# Side-chain replacements in a minibinder against a YbaK domain protein

An arginine stood out at the modelled binding site, offering a positive charge from a loop beside a patch of nonpolar side chains. It belonged to the target, a YbaK/aminoacyl-tRNA synthetase-associated domain-containing protein from Bacillota. All structures and outcomes described here were computed, and none was confirmed by experiment.

Target sequence: MEELRILLNNSAVDFEILPNEKPILSVNDALGVYEICETAPTIIIKSEKGYFALLLSGDRDRIDFKQIKKILQCKNVRMASAEEVSEASGFEAGSVPLVGHHLPCVLDQHLLNYPYVYGGVGDANFTLKINPRDLIKVNDIVAEID

Starting binder, 64 residues: MSEYVALAEDEEEAEEAAELLERNNVEVEIKEDDGTYYIYFKVEDKDFFFLYILLKFLGTKVLV

Modelled complex:
């Protein structure tokens, strides 16, 4: 948490770290706090080239894995299991932060439709509110999906 | 531990969802009725949130 706060403060990004009244550990917890379309879940995928983080908009219906394979030039791509998420990111599945996992990222352009999006910080007691246009300043964005 | 059901529109979608759940050590039972595939699974509530998000982005609707 402290490392994330330092990184964000030093990077001139438009953000706020919000305490949750109670830990966000379930679908009902999250839906009671934020509109799903303003959420920014981070989904870890596994490929033959290693792990990538998909920074997705909650308004996205589904992932087009054919598109992901094409833009990453990968033959094999799938969602990482909970154990693989922990191995790749150092964070628990369901708590992968929007920033600080140090993985190459694919940015969902749907995020750019919102002035702010709400994502993880690696701790269920807090939420990151961030201008999605600033994600490139603090993440290694290697590709974007439409 | 709670029981959940997800819906898939065809067999290929149902198999993708089942593979995802099984890689996460969740046993599944798939039943077909009139072209709709029902994927039954049991998981602890603390683990459901992660799987719900993955299934959503896989295109499989979880009935909650």

The binder met the target through two helices, the second supplying most of the contacts.

## Leucine 20 to tryptophan

Leu20, in the binder's first helix, rested against the target's Met79. The prediction was that tryptophan here would compromise binding. Trp20 kept that contact and hydrogen-bonded to the Ala80 backbone, but binder Phe50 lost target Ser81, Ala82 and Val85, suggesting that the bulky indole disturbed neighbouring packing.

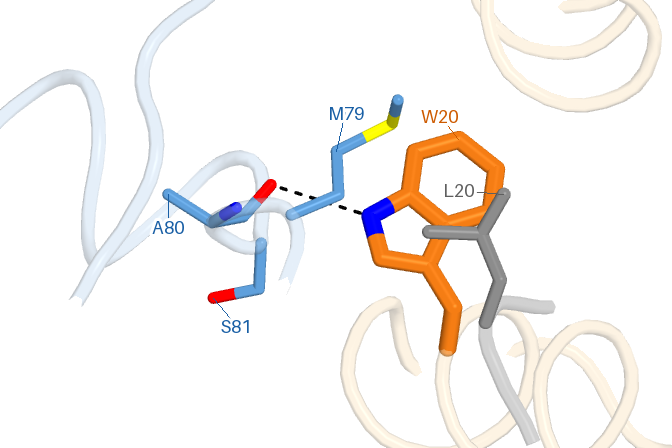
Leucine 20 to tryptophan near Met79 and Ala80, with the old side chain gray, the new one orange and target residues blue. Dashes in these pictures mark polar contacts in a single prediction; the text counts only contacts that most of the models share.

## Lysine 56 to asparagine

Lys56, in the binder's second helix, hydrogen-bonded to the target backbone at Gly58 and Arg60. With asparagine, predicted engagement was comparable to that of the starting design. The shorter Asn56 only grazed target Asp61 and Arg62, so the lysine's bonds probably contributed little overall.

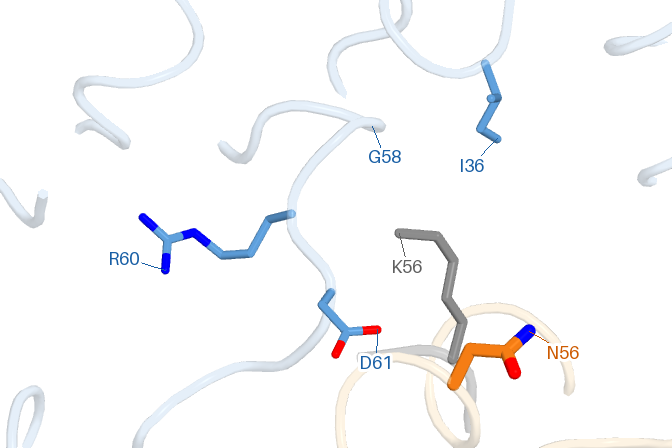
Lysine 56 to asparagine, beside target Gly58, Arg60 and Asp61.

## Phenylalanine 50 to tyrosine, phenylalanine 57 to tryptophan and glycine 59 to glutamate

On the second helix, Phe50 lay against target Ser81, Ala82, Val85, Ala93 and Gly94, and Phe57 against target Pro41, Ile43, Leu56, Arg60 and Ile63. The backbone of binder Gly59 bonded to target Arg62. These replacements pointed to a large loss in predicted affinity. The mutant could not be placed reliably; the enlarged rings may have fitted poorly, but no single replacement could be blamed.

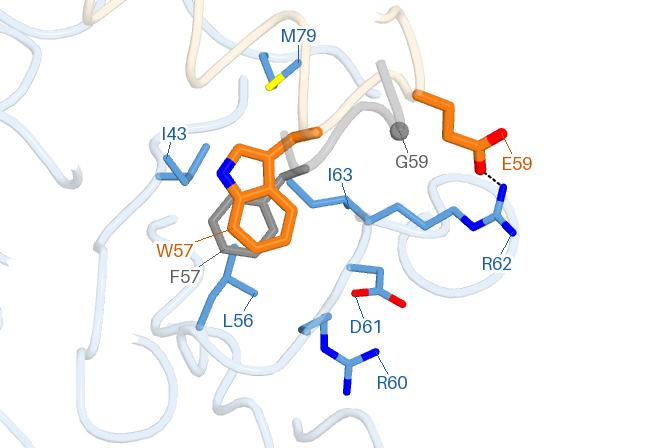
Phenylalanine 57 to tryptophan and glycine 59 to glutamate, near target Ile43 and Arg62.

## Tyrosine 52 to leucine, lysine 56 to tyrosine and phenylalanine 57 to isoleucine

Binder Tyr52 touched target Val27, while Lys56 and Phe57 held the loop around target Arg60. In modelled binding, this mutant fell far short of the starting design. Its position was uncertain, leaving the loss of the Phe57 ring as just one possible cause.

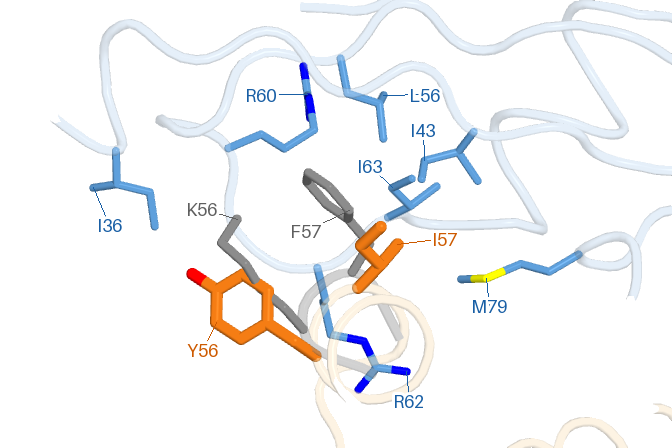
Phenylalanine 57 to isoleucine and lysine 56 to tyrosine, near target Ile43 and Arg60.

## Valine 5 to threonine, phenylalanine 49 to proline and leucine 54 to threonine

Val5, in the binder's first strand, had no stable partner on the target. On the second helix, Phe49 covered target Leu25, Ser26 and Val27, and Leu54 met target Ile43 and Met79. Made together, the replacements were expected to improve binding, and all were carried forward in the best design so far.

Pro49 retained only target Leu25 and Thr54 brushed Met79, but binder Ile53 now reached target Val27 and Ile43. Smaller side chains may have let the helix settle differently, and proline is often tolerated near a helix's start, although the individual effects were not separated.

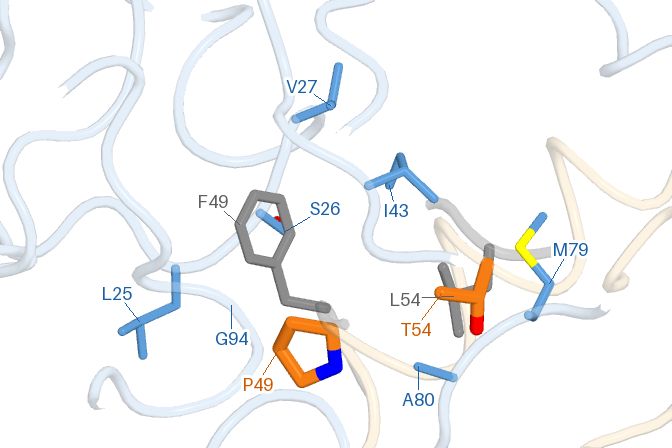
Phenylalanine 49 to proline and leucine 54 to threonine, near target Leu25, Ile43 and Met79.

## Phenylalanine 50 to leucine, tyrosine 52 to glutamine and isoleucine 53 to valine

Binder Phe50 occupied the patch around target Val85, Tyr52 now touched target Asn28, and Ile53 spanned target Val27 and Ile43. Computed engagement was greatly reduced relative to the best design so far. Gln52 hydrogen-bonded to Asn28 and Val53 touched Val27 and Asn28, but Leu50 reached only target Ala93 and Gly94. Lost packing may have outweighed the new bond.

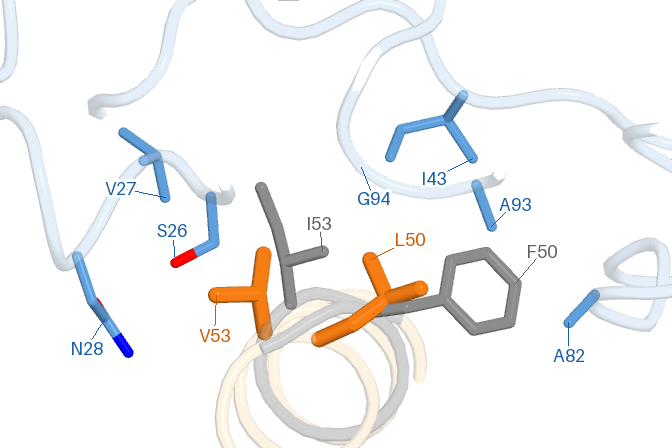
Phenylalanine 50 to leucine and isoleucine 53 to valine, near target Val27 and Ala93.

## Threonine 60 to phenylalanine

Thr60, in a binder loop, made no lasting contact with the target. The prediction for phenylalanine was a loss in affinity. Phe60 found no partner either, and binder Lys56 lost its bond to target Gly58. Because replacing that lysine had mattered little, the contacts offered no clear explanation.

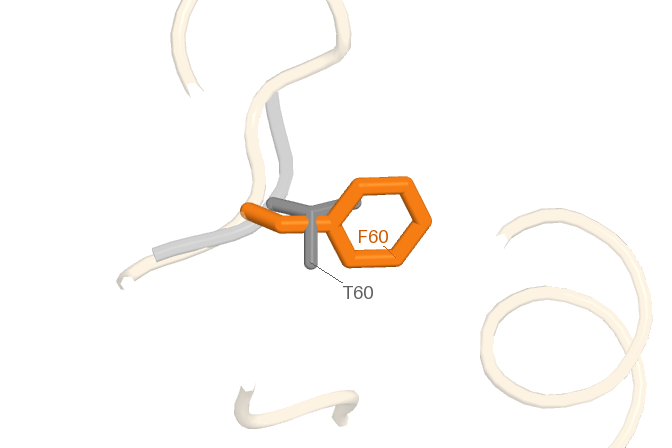
Threonine 60 to phenylalanine, with no target residue close enough to draw.

## Phenylalanine 50 to valine

The binder's Phe50 ring contacted target Ser81, Ala82, Val85 and Ala93. The valine mutant greatly underperformed the best design so far in predicted binding. Val50 kept only Ala93, while binder Ile53 and Leu58 lost target Ile43 and Met79, respectively. Valine was probably too short to span the patch.

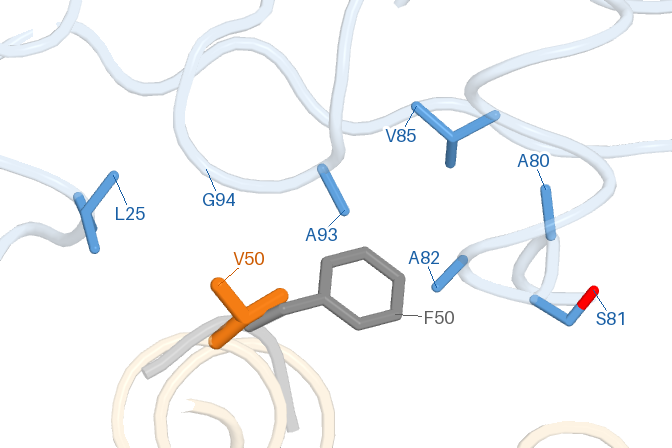
Phenylalanine 50 to valine, near target Ala82, Val85 and Ala93.

## Phenylalanine 50 to proline

Proline replaced the same binder ring on the patch around target Val85. Binding was expected to be compromised, though less severely than with valine. Pro50 touched only target Ala93, and binder Gly59 lost its bond to target Arg62. Lost ring packing was again the likely cost, perhaps softened by proline's suitability early in a helix.

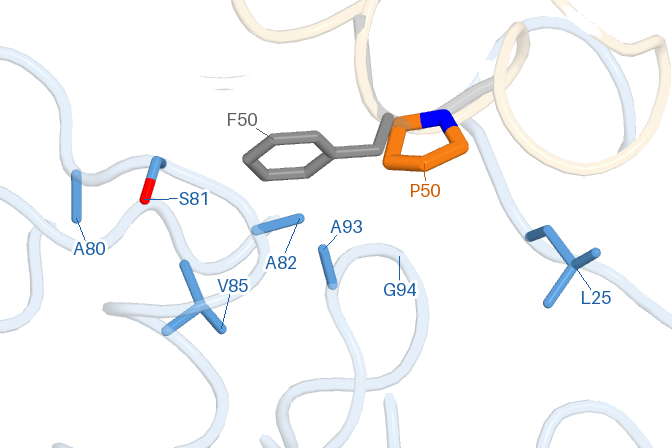
Phenylalanine 50 to proline, near target Ala82, Val85 and Ala93.

## Asparagine 24 to serine, phenylalanine 50 to tyrosine and phenylalanine 57 to valine

Binder Asn24 touched target Ser81 and bonded to the Ala82 backbone, sharing both partners with Phe50, while Phe57 lay against target Ile43 and Ile63. Predicted engagement dropped sharply. No dependable arrangement emerged, so disruption of both aromatic sites remained a conjecture.

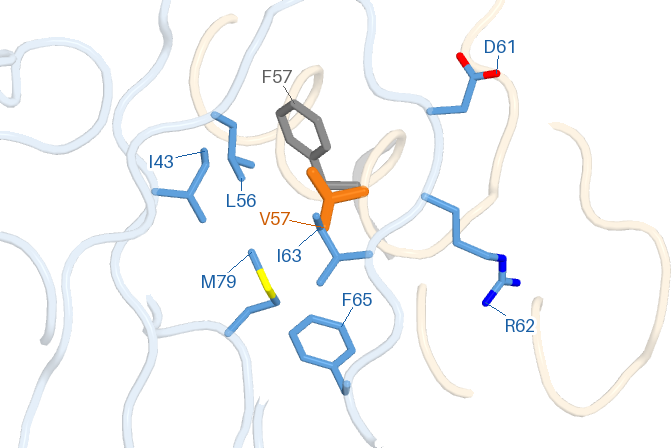
Phenylalanine 57 to valine, near target Ile43, Leu56 and Ile63.

## Proline 49 to tyrosine, phenylalanine 57 to methionine and glycine 59 to tyrosine

Binder Pro49 touched target Leu25, Phe57 sat against target Ile63 and its neighbours, and Gly59 bonded to target Arg62. The calculation indicated a large loss in affinity and gave no trustworthy placement. Flexible methionine may have substituted poorly for a flat ring, though either tyrosine could also have interfered.

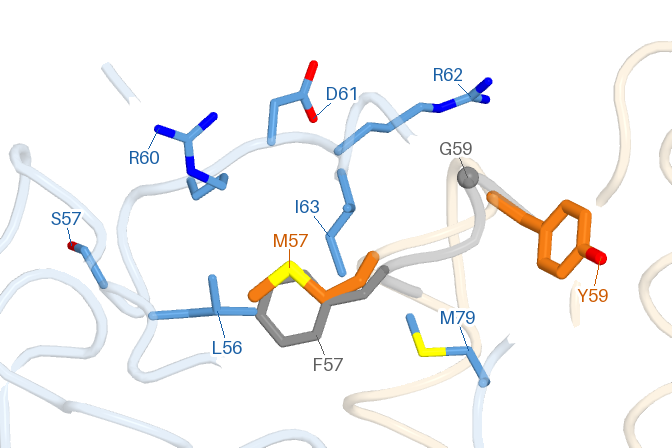
Phenylalanine 57 to methionine and glycine 59 to tyrosine, near target Arg62 and Ile63.

## Leucine 20 to valine, phenylalanine 50 to tyrosine and isoleucine 53 to alanine

Binder Leu20 skimmed target Met79 and Ala80, Phe50 covered the Val85 patch, and Ile53 met target Val27 and Ile43. This mutant's modelled binding trailed the best design so far by a wide margin. Tyr50 preserved the ring contacts and bonded to the target's Ala80 backbone, whereas Val20 and Ala53 made no steady contact. Shortening those side chains may have been costly, but a penalty from tyrosine could not be excluded.

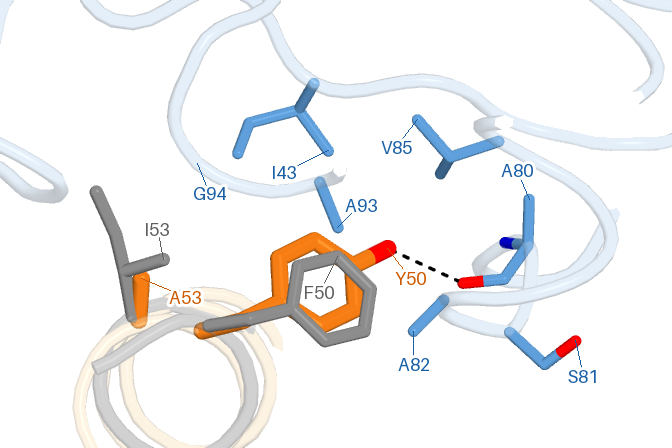
Phenylalanine 50 to tyrosine and isoleucine 53 to alanine, near target Ile43, Ala80 and Val85.

## Phenylalanine 50 to isoleucine

Binder Phe50 stretched from target Ser81 to Ala93. With isoleucine in its place, binding was predicted to be badly compromised. Ile50 reached only target Ala93 and Gly94, and binder Ile53 lost target Ile43. Hydrophobicity apparently could not substitute for the ring's shape and reach.

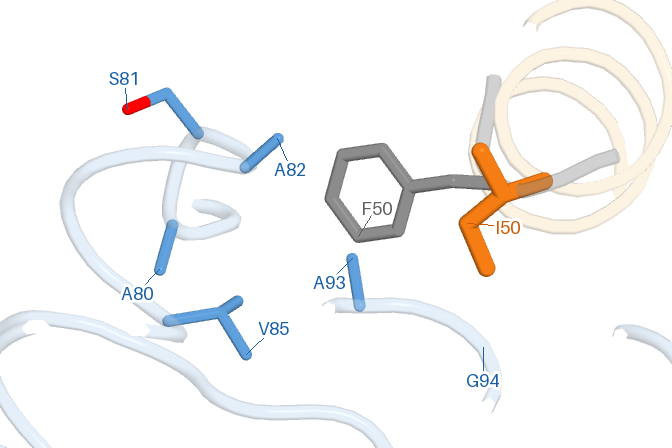
Phenylalanine 50 to isoleucine, near target Val85, Ala93 and Gly94.

## Proline 49 to tryptophan, tyrosine 52 to leucine and isoleucine 53 to glycine

These binder positions together touched target Leu25, Val27, Asn28 and Ile43. Their replacement greatly reduced computed engagement. Trp49 merely brushed target Ser26 and Val27, and Leu52 and Gly53 had no stable partners. Besides removing packing, glycine may have destabilized the helix.

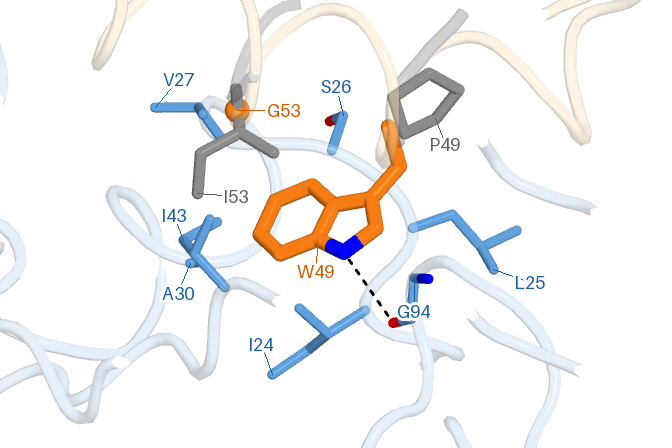
Proline 49 to tryptophan and isoleucine 53 to glycine, near target Leu25, Val27 and Ile43.

## Isoleucine 53 to aspartate

Binder Ile53 made nonpolar contacts with target Val27 and Ile43. Aspartate brought a predicted gain in affinity, and this mutant became the best design so far. Asp53 lay against target Ser26 and Val27 and hydrogen-bonded to the Val27 backbone, although binder Gly59 lost its bond to target Arg62. Val27 lay at the start of a target helix, where free backbone amides commonly welcome a carboxylate, so the aspartate plausibly capped that helix.

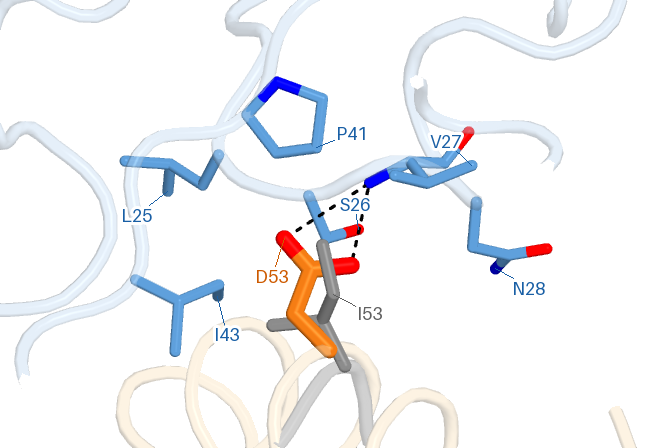
Isoleucine 53 to aspartate, near target Ser26, Val27 and Asn28.

## Glutamate 13 to leucine, leucine 58 to glutamine and valine 64 to lysine

Binder Glu13 formed a salt bridge with target Arg62, Leu58 leaned on target Phe65 and Met79, and the terminal Val64 touched target Asn28. The mutant underperformed the best design so far in predicted binding. Leu13 touched Arg62 without pairing its charge, Gln58 lost Phe65 and a backbone bond to Arg62, and Lys64 disengaged. Any of these losses could have contributed.

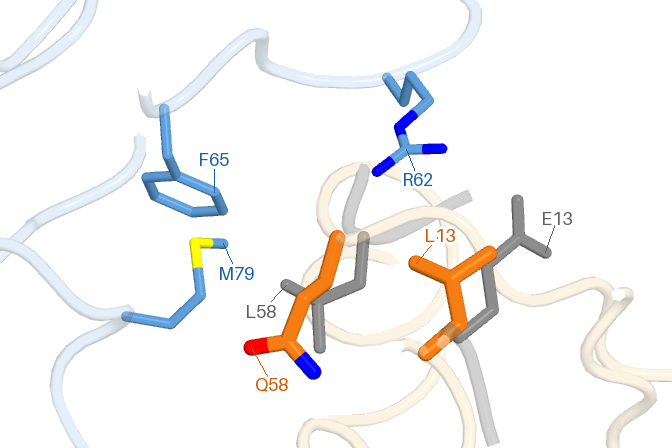
Leucine 58 to glutamine and glutamate 13 to leucine, near target Arg62, Phe65 and Met79.

## Glutamate 16 to leucine

Glu16, in the binder's first helix, also formed a salt bridge with target Arg62. Leucine was expected to leave binding essentially untouched, and was not retained. Leu16 made no steady contact, so this bridge seemed dispensable, perhaps because binder Glu13 still paired with the arginine.

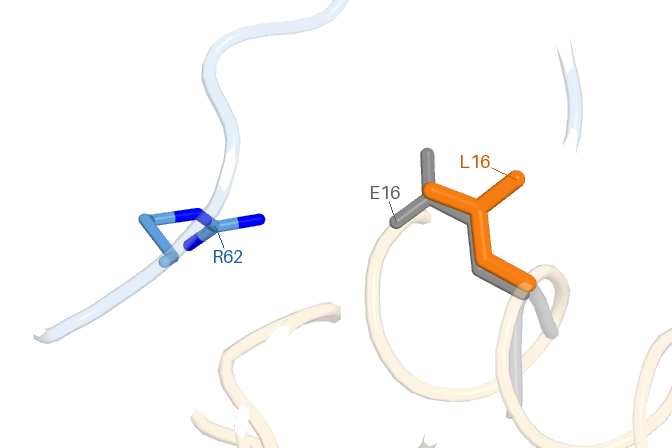
Glutamate 16 to leucine, beside target Arg62.

## Valine 64 to threonine

The binder's Val64 rested on target Asn28. With threonine, modelled engagement was comparable to the best design so far, which stayed unchanged. Thr64 scarcely reached Asn28, suggesting that this terminal contact mattered little.

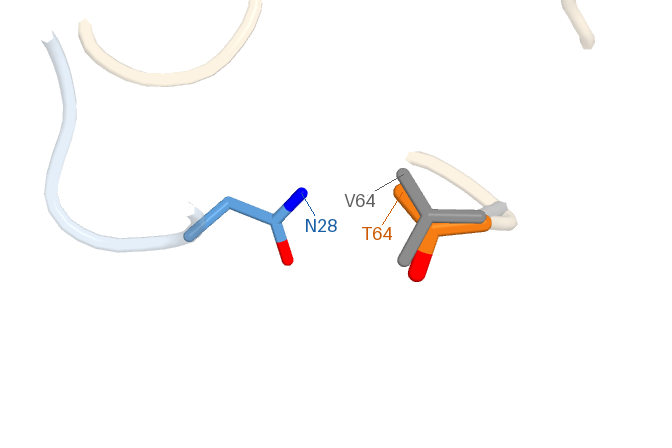
Valine 64 to threonine, beside target Asn28.

## Glutamate 16 to leucine, leucine 20 to alanine and aspartate 53 to isoleucine

Binder Glu16 paired with target Arg62, Leu20 grazed target Met79 and Ala80, and Asp53 bonded to the target's Val27 backbone. The predicted result was a loss in affinity. Leu16 and Ala20 lacked stable partners, Ile53 touched Val27 without the hydrogen bond, and binder Glu13 also lost its salt bridge. Removing the proposed cap and leaving Arg62 unpaired were both plausible causes.

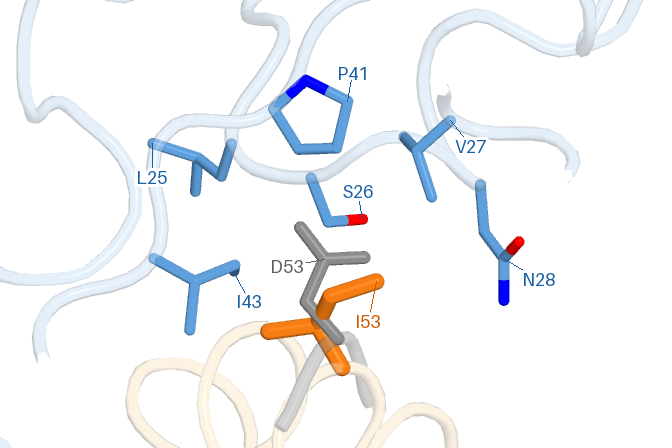
Aspartate 53 to isoleucine, near target Ser26, Val27 and Ile43.

## The resulting design and the preferences of the site

The best design overall carried valine 5 to threonine, phenylalanine 49 to proline, isoleucine 53 to aspartate and leucine 54 to threonine. It was predicted to bind far better than the starting design, through a confidently modelled interface.

Final sequence: MSEYTALAEDEEEAEEAAELLERNNVEVEIKEDDGTYYIYFKVEDKDFPFLYDTLKFLGTKVLV

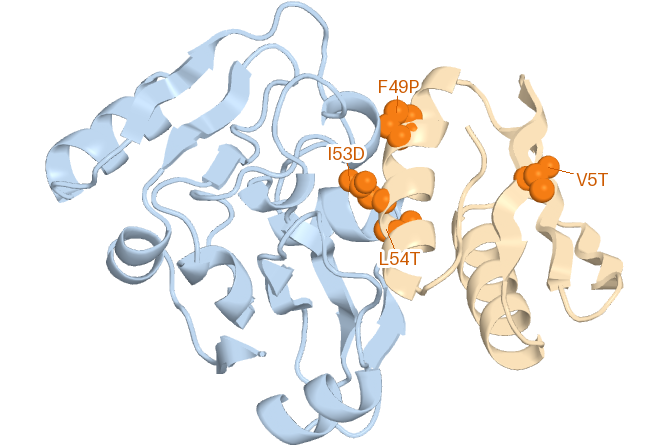
The whole final complex, with the target pale blue, the binder pale orange and side chains that differ from the start as orange spheres.

The predictions favored a second helix presenting phenylalanine at position 50 to target Ala82, Val85 and Ala93, and aspartate at 53 to the target's Val27 backbone. They also supported keeping Phe57 against target Pro41, Ile43 and Ile63, although it was never replaced alone. Pro49 and Thr54 were favored only as a group with Thr5. Less direct evidence supported a nonpolar residue at 58 for target Phe65 and Met79, and at least one carboxylate for target Arg62.

Binder positions 16, 56 and 64 each tolerated the single replacement tried. The predictions disfavored aliphatic residues at 50, tryptophan at 20, phenylalanine at 60, and combinations that cut position 53 back to alanine or glycine.